# A Minibinder at an Arginine-Rich Surface

A lone histidine stood among the many arginines of this site, on an actinomycete protein annotated as containing a calcium/calmodulin-dependent protein kinase II association domain.

Target sequence, possibly a single domain: MTRRTPVRTAIVTAAVLLAGAGPAHAAASSPPPPHAPRHAAAHPHAAARPTTRQIAALFDRWNAALATRDAHVVAARYARDAVLLPTASAQVRTTHEEIVDYFEYFLQQRPQGRIQQRRITVLSPSAAIDTGLYQFTLTDKHGKTSKVDARYTFVYERHGRHWLIVNHHSSVVP

Starting 78-residue minibinder: EIVKKIEFDDRTYLFYKNGNIIVIAEFDEDSDRYEPLVQLVLSDGDFNDAILFYGDEEIPIKADSEEEAVEKVLEKIQ

This is the structural model for those sequences.
Amino acid sequence: MTRRTPVRTAIVTAAVLLAGAGPAHAAASSPPPPHAPRHAAAHPHAAARPTTRQIAALFDRWNAALATRDAHVVAARYARDAVLLPTASAQVRTTHEEIVDYFEYFLQQRPQGRIQQRRITVLSPSAAIDTGLYQFTLTDKHGKTSKVDARYTFVYERHGRHWLIVNHHSSVVP
Amino acid sequence: EIVKKIEFDDRTYLFYKNGNIIVIAEFDEDSDRYEPLVQLVLSDGDFNDAILFYGDEEIPIKADSEEEAVEKVLEKIQ
Repeated sequence: MTRRTPVRTAIVTAAVLLAGAGPAHAAASSPPPPHAPRHAAAHPHAAARPTTRQIAALFDRWNAALATRDAHVVAARYARDAVLLPTASAQVRTTHEEIVDYFEYFLQQRPQGRIQQRRITVLSPSAAIDTGLYQFTLTDKHGKTSKVDARYTFVYERHGRHWLIVNHHSSVVP
Repeated sequence: EIVKKIEFDDRTYLFYKNGNIIVIAEFDEDSDRYEPLVQLVLSDGDFNDAILFYGDEEIPIKADSEEEAVEKVLEKIQ
């Protein structure tokens, strides 16, 4: 009565050359960086601890960003100094440009993620971890699909009104 | 491809289609951009049999028209 499904190493090095995704550069001007702090007198409402549902929704935003096929839209989910240890590359990405570069490659496979197992730990009103298993459905240029199972960790931090990814580790399931 | 832009409950949403997926994005005044929120995965490109991915749930959306599906999605994500 042994149920053995062979574990397959997913090889994501697809030679998908979807050249011509135009840059989706938002033409909006950048806001100026903040200068030296003024004395912040107001105590805004203390941020409530996020619910696990609110943290789970952050994956939905990231996954919806993947569906745009725009690497800059995906990278915008990450903090400027975030670190990405991506599923499909041996290179750890430690700059925003490196994260964009990874997604320029990865999005050519039209990935769609689905959570298979999940544990969320709320560490504070401004920090949370989402860890588990997700599966990507990938589609090649001919419309053929394949699946890649991976273990993941998202570390989120609240920056103002927004939650951003500060660390993301994704590794293929053996 | 932009499907629809909708104001709902003082928020502005953009629905755009990419294959069998509708991305729902919300206008964010801080970034001056539409930021993706959720996606609706269509069965055979049809709004009458779709799945909304929201929070930790996969929510079936059954609708007889695109307009009805849009309304159901917007009510769910409030």

Every structure and binding effect described here came from computation, not experiment. Each round altered the best design so far, called the parent. Substituted residues always belonged to the binder, and the partners named for them to the target.

## Round 1

D30→N, R33→W and E35→N changed a loop and strand 4. D30 had paired with R161 and hydrogen-bonded to H162, R33 had grazed A76, and E35 had paired with R77. The variant was predicted to bind far less tightly than the parent. No reliable pose emerged; neutralizing the acids probably removed anchors to the target's arginines.

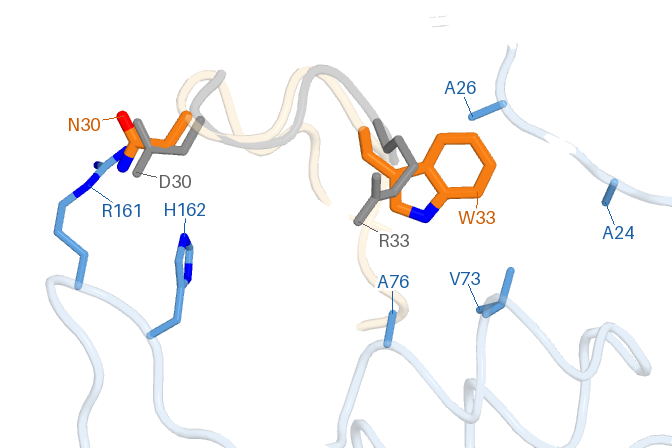
R33→W and D30→N overlaid on the parent's pose near target A76, R161 and H162, with old side chains gray, new ones orange and target residues blue. Here and below, any dashes link polar atoms that lie close in one sampled model; some don't hold up in repeat predictions, and the text doesn't count them.

## Round 2

R33→K, E35→A and Q39→M altered strand 4, where R33 had grazed A76, E35 had paired with R77 and Q39 had hydrogen-bonded to Q112. Predicted affinity fell sharply. M39 rested against A64 and Q112, but K33 found no partner, A35 could form no salt bridge, and binder L37 lost its backbone bond to R61. The strand had apparently loosened.

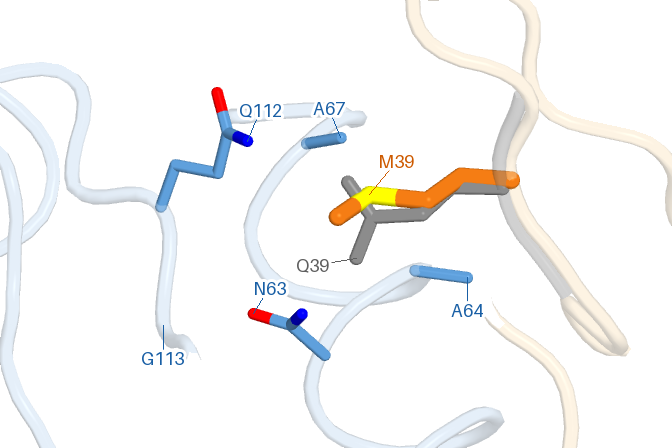
Q39→M near target A64 and Q112.

## Round 3

N18→Q, G19→D and L37→Q followed. N18 had bonded to the A67 backbone, loop residue G19 had been free, and L37 had held R61 by packing and a backbone bond. The modelled interaction gained strength, and this variant became the parent. In a shifted pose, Q18 lay against R69, D19 formed a salt bridge with it, and Q37 added a hydrogen bond to R61. Better pairing with arginines plausibly helped.

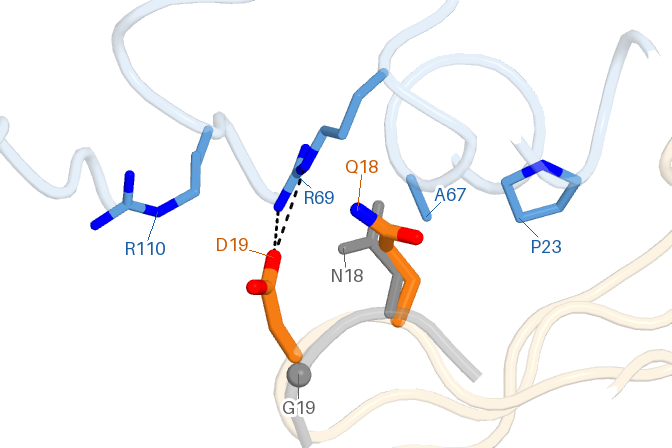
N18→Q and G19→D near target A67, R69 and R110.

## Round 4

V3→K, F53→Q and E58→R replaced a valine touching L17 and P23, a phenylalanine against R114, and R114's salt-bridge partner. Together they were predicted to favor complex formation and were carried forward. K3 had no steady partner, while Q53 and R58 lay against R114, the latter despite like charge. These contacts did not explain the gain.

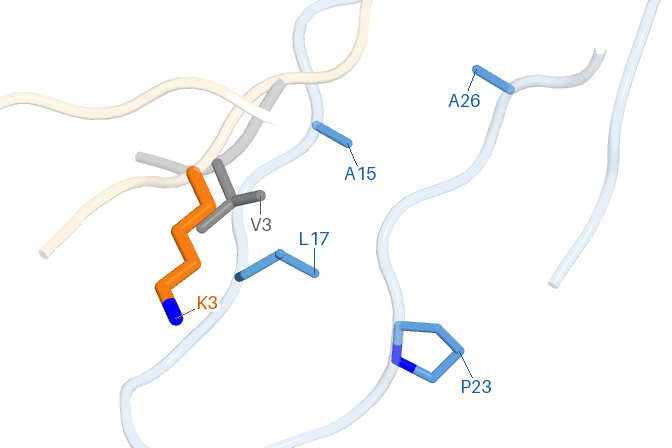
V3→K near target L17 and P23.

## Round 5

K4→R in strand 1, with E67→L and E71→M in the helix, changed residues lacking steady contacts. The predicted hold was looser than the parent's. The pose moved, but the replacements also lacked partners, leaving the cause unclear.

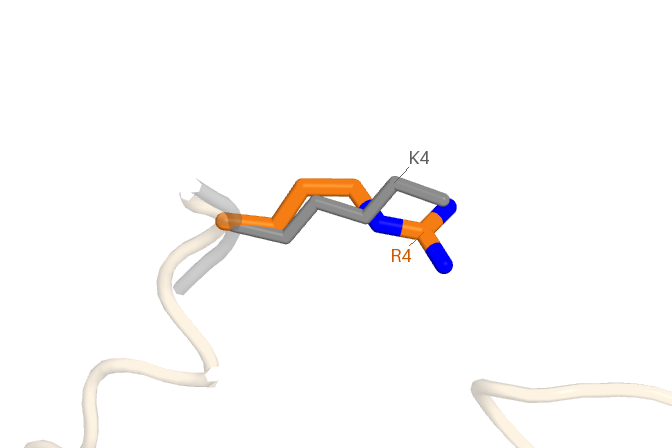
K4→R, with no target residue close enough to draw.

## Round 6

K3→I, K5→G and T12→A altered strands 1 and 2, where only K5 had brushed the target, at I11 to T13. The variant was expected to bind about as tightly as the parent, which stayed. I3 met P23, A26 and A27, and A12 met P33, so extra nonpolar contact here seemed to bring no net benefit.

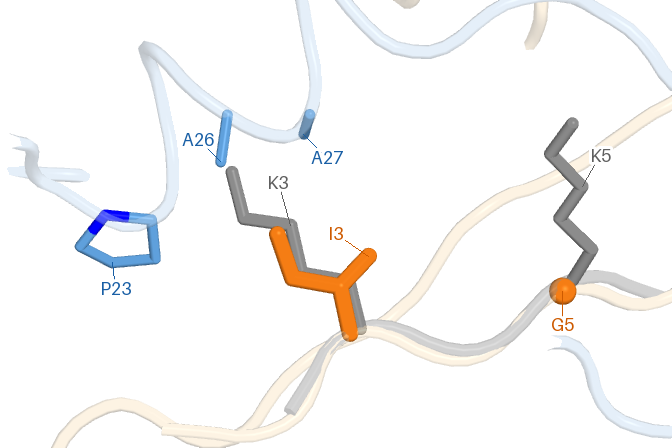
K3→I and K5→G, with target P23, A26 and A27.

## Round 7

E1→D, I21→A, E29→L and Q37→I came next. E1 had been free, I21 had touched A67 and Q112, E29 had grazed R161, and Q37 had held R61. Predicted affinity was preserved, and the parent remained. A21 lost packing, but I37 kept the backbone bond to R61, which needs no particular side chain. A new salt bridge from binder E26 to R61 may have compensated.

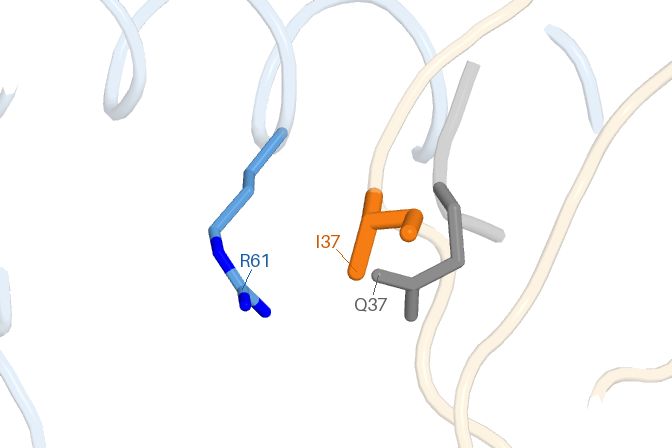
Q37→I beside target R61.

## Round 8

E7→K, F8→M, D32→N and E71→K changed positions without steady partners. The modelled interaction kept its strength, leaving the parent in place. The new side chains also made no lasting contact, probably explaining why even charge reversals were tolerated.

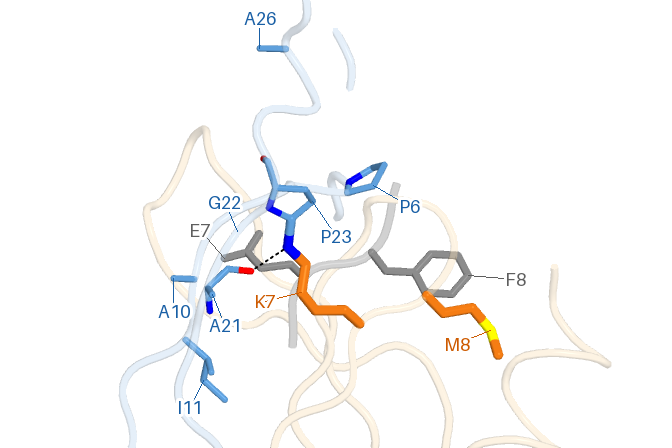
E7→K and F8→M near target A10, I11 and P23.

## Round 9

F27→V, E29→R, D30→K and Y54→K were combined. F27 had been free, E29 had grazed R161, D30 had engaged R161 and H162, and Y54 had rested on A57. The set was predicted to disfavor complex formation. R29 and K30 made no steady contact, K54 approached R53, and binder D56 lost its salt bridge to R118. Positive charge probably suited these basic patches poorly.

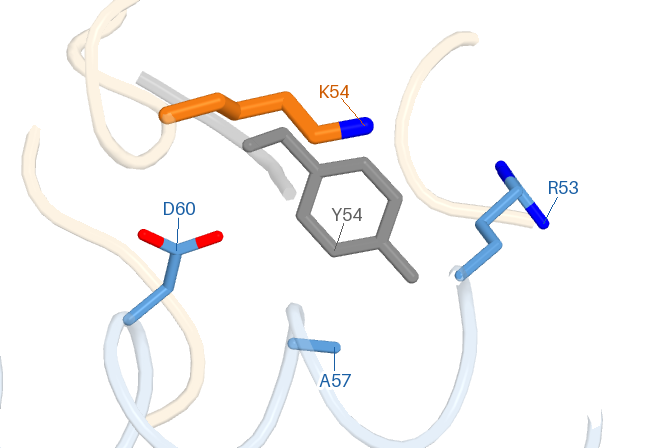
Y54→K near target R53, A57 and D60.

## Round 10

K4→S and I6→V changed free residues, Q39→P one skimming N63, A64, A67 and Q112, and Q53→M one against R114. The computed hold was looser. V6, P39 and M53 all found packing partners, but the binder's D30 and D56 lost their bonds to H162 and R118. Proline, lacking a backbone NH, may have disturbed strand 4.

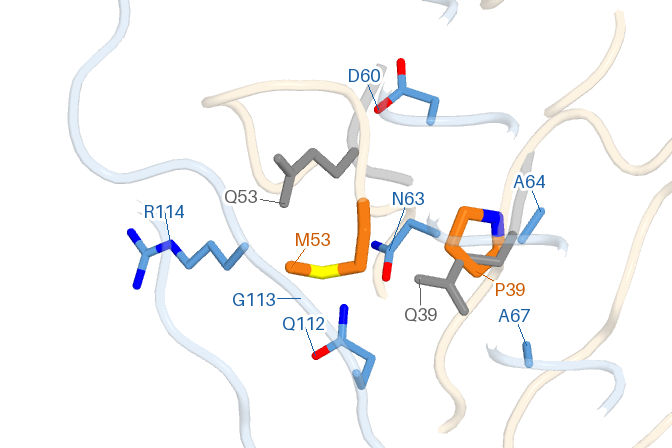
Q53→M and Q39→P near target N63, A64, Q112 and R114.

## Round 11

K3→V and K4→Y replaced unengaged lysines, and Y54→K the tyrosine on A57. The variant was predicted to bind less tightly. V3 and Y4 found no partners, and K54 only grazed D60. Lost packing at position 54 was a plausible cause, as in round 9.

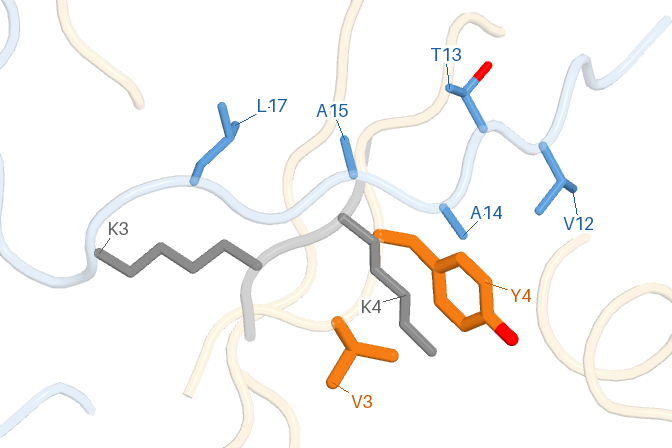
K3→V and K4→Y near target V12 to A15 and L17.

## Round 12

E7→Y and E67→Y changed free residues, D19→Q an acid now bridging R69 and R110, and Q53→F a neighbor of R114. The set lowered predicted affinity. F53 still touched R114 and the tyrosines stayed free, but Q19 scarcely reached either arginine, suggesting that the charge had mattered.

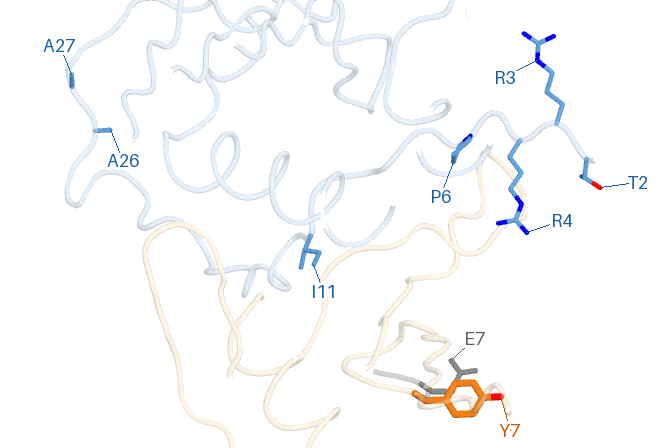
E7→Y near target R4, P6 and I11.

## Round 13

S31→L, Q53→M, Y54→L and D56→S followed. S31 had been free, Q53 had touched R114, Y54 had rested on A57, and D56 had paired with R118. The modelled interaction gained strength, making this the parent. L31 packed against H162, M53 against Q112 and L54 against D60. S56 made a backbone hydrogen bond with R114, and neighboring G55 another with I115. A closer fit apparently outweighed the lost salt bridge.

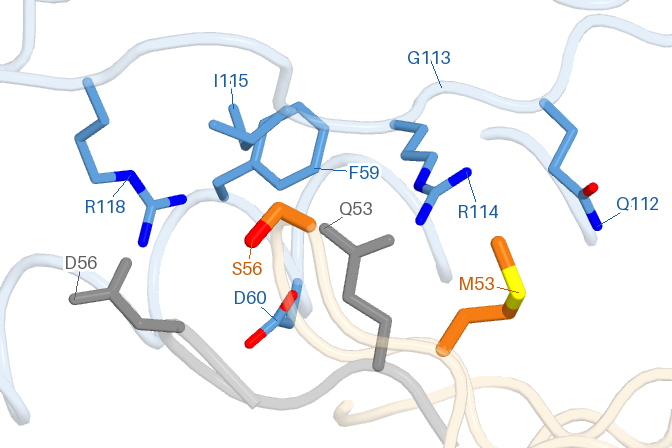
Q53→M and D56→S near target Q112, R114, I115 and R118.

## Round 14

K3→H, D30→W and E35→V replaced a lysine now touching L17 and backbone-bonded to A15, and the acids paired with R161 and R77. The set was predicted to strongly disfavor complex formation. As in round 1, no credible pose remained, again implicating the acids.

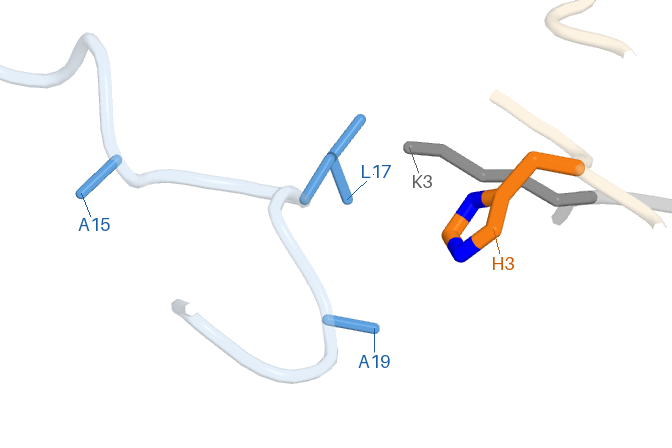
K3→H near target A15, L17 and A19.

## Round 15

K4→L, R11→V, Q18→F and D30→A were tried together. K4 had brushed T13 and A14, R11 had been free, Q18 had touched R69, and D30 had engaged R161 and H162. The predicted hold was looser. F18 settled on A67 and T68, which apparently could not offset losses such as the R161 salt bridge.

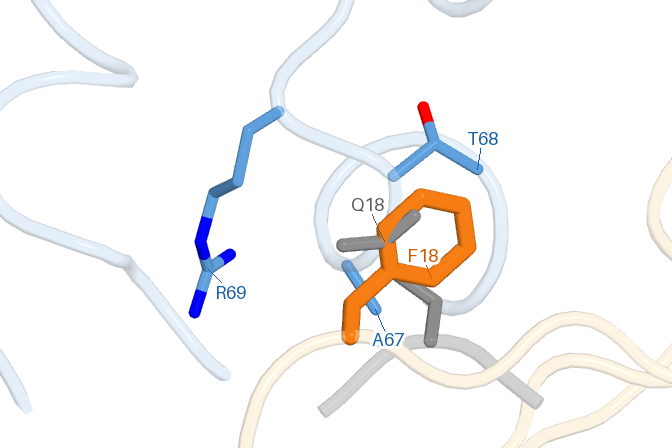
Q18→F near target A67, T68 and R69.

## Round 16

Y16→P, E35→I, S56→P and Q78→K came next. Y16 had grazed T68, E35 had paired with R77, S56 had engaged R114 and I115, and Q78 had grazed R53. The variant was expected to bind far less tightly and had no dependable pose. Losing the acid, or distorting the backbone with prolines, could have been responsible.

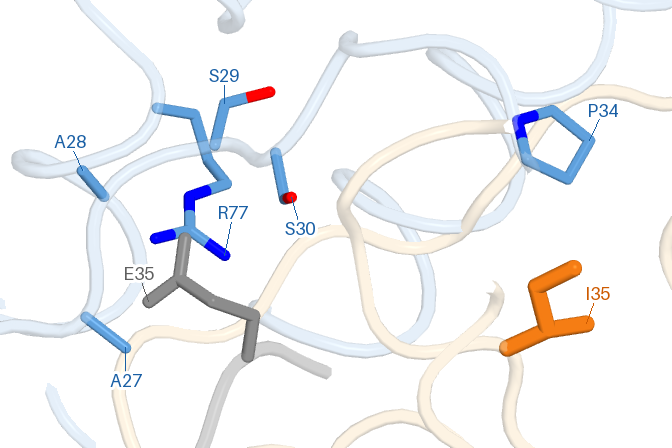
E35→I overlaid on the parent's pose near target R77.

## Round 17

E35→D, L54→A and I77→V shortened side chains that had paired with R77, packed on D60 and grazed R53, respectively. Predicted affinity fell. D35 kept the salt bridge, but A54 hardly reached D60 and V77 lost contact. Retaining the charge may have averted the larger losses seen with neutral residues at position 35.

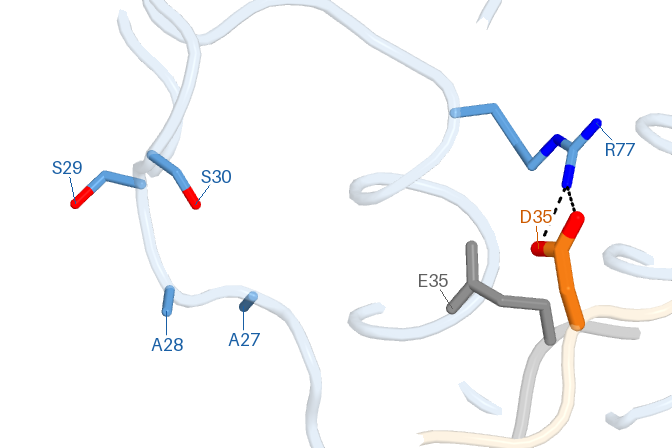
E35→D near target R77.

## Round 18

I6→S, R11→P and R58→I replaced an isoleucine against A10 and V12, a free arginine in strand 2, and an arginine against R114. The modelled interaction lost much of its strength. I58 still touched R114, but S6 had no partner, and the binder's K3 and Q39 lost contact with L17 and N63. Lost nonpolar packing and a proline within the sheet were plausible causes.

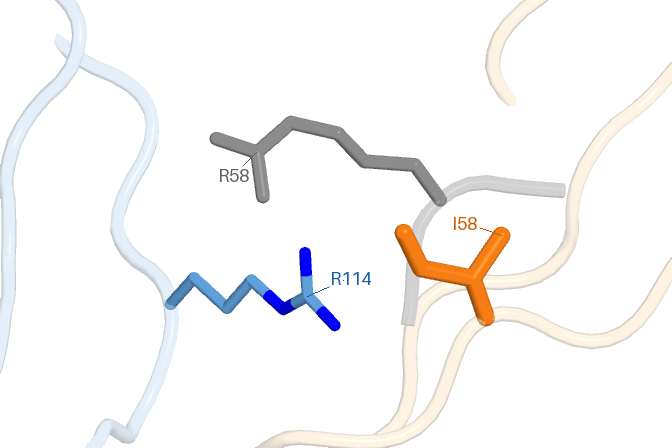
R58→I beside target R114.

## What the target favored

The best design came from round 13 and kept the substitutions of rounds 3 and 4, with methionine superseding glutamine at position 53. Its predicted binding far exceeded that of the starting design.

Final sequence: EIKKKIEFDDRTYLFYKQDNIIVIAEFDEDLDRYEPQVQLVLSDGDFNDAILMLGSERIPIKADSEEEAVEKVLEKIQ

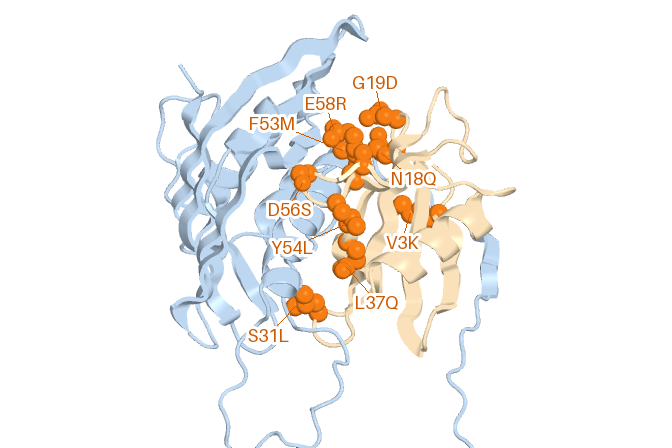
The final complex, with target pale blue, binder pale orange and side chains differing from the start as orange spheres.

Substitutions always came in groups, so individual roles remained inferences. The predictions favored acids facing target arginines: binder E35 at R77 above all, D30 at R161, and D19 at R69 and R110. They also favored nonpolar bulk, with binder L31 on H162, L54 on D60 and I6 on A10 and V12, while binder P36, I21 and V23 covered the target's alanine-rich helix.

Backbone hydrogen bonds completed the modelled interface, joining binder strand 1 to target I11, T13 and A15, position 37 to R61, and G55 and S56 to I115 and R114. Position 37 tolerated glutamine or isoleucine. The predictions argued against removing those three acids, placing lysine or alanine at binder position 54, or introducing prolines into the strands.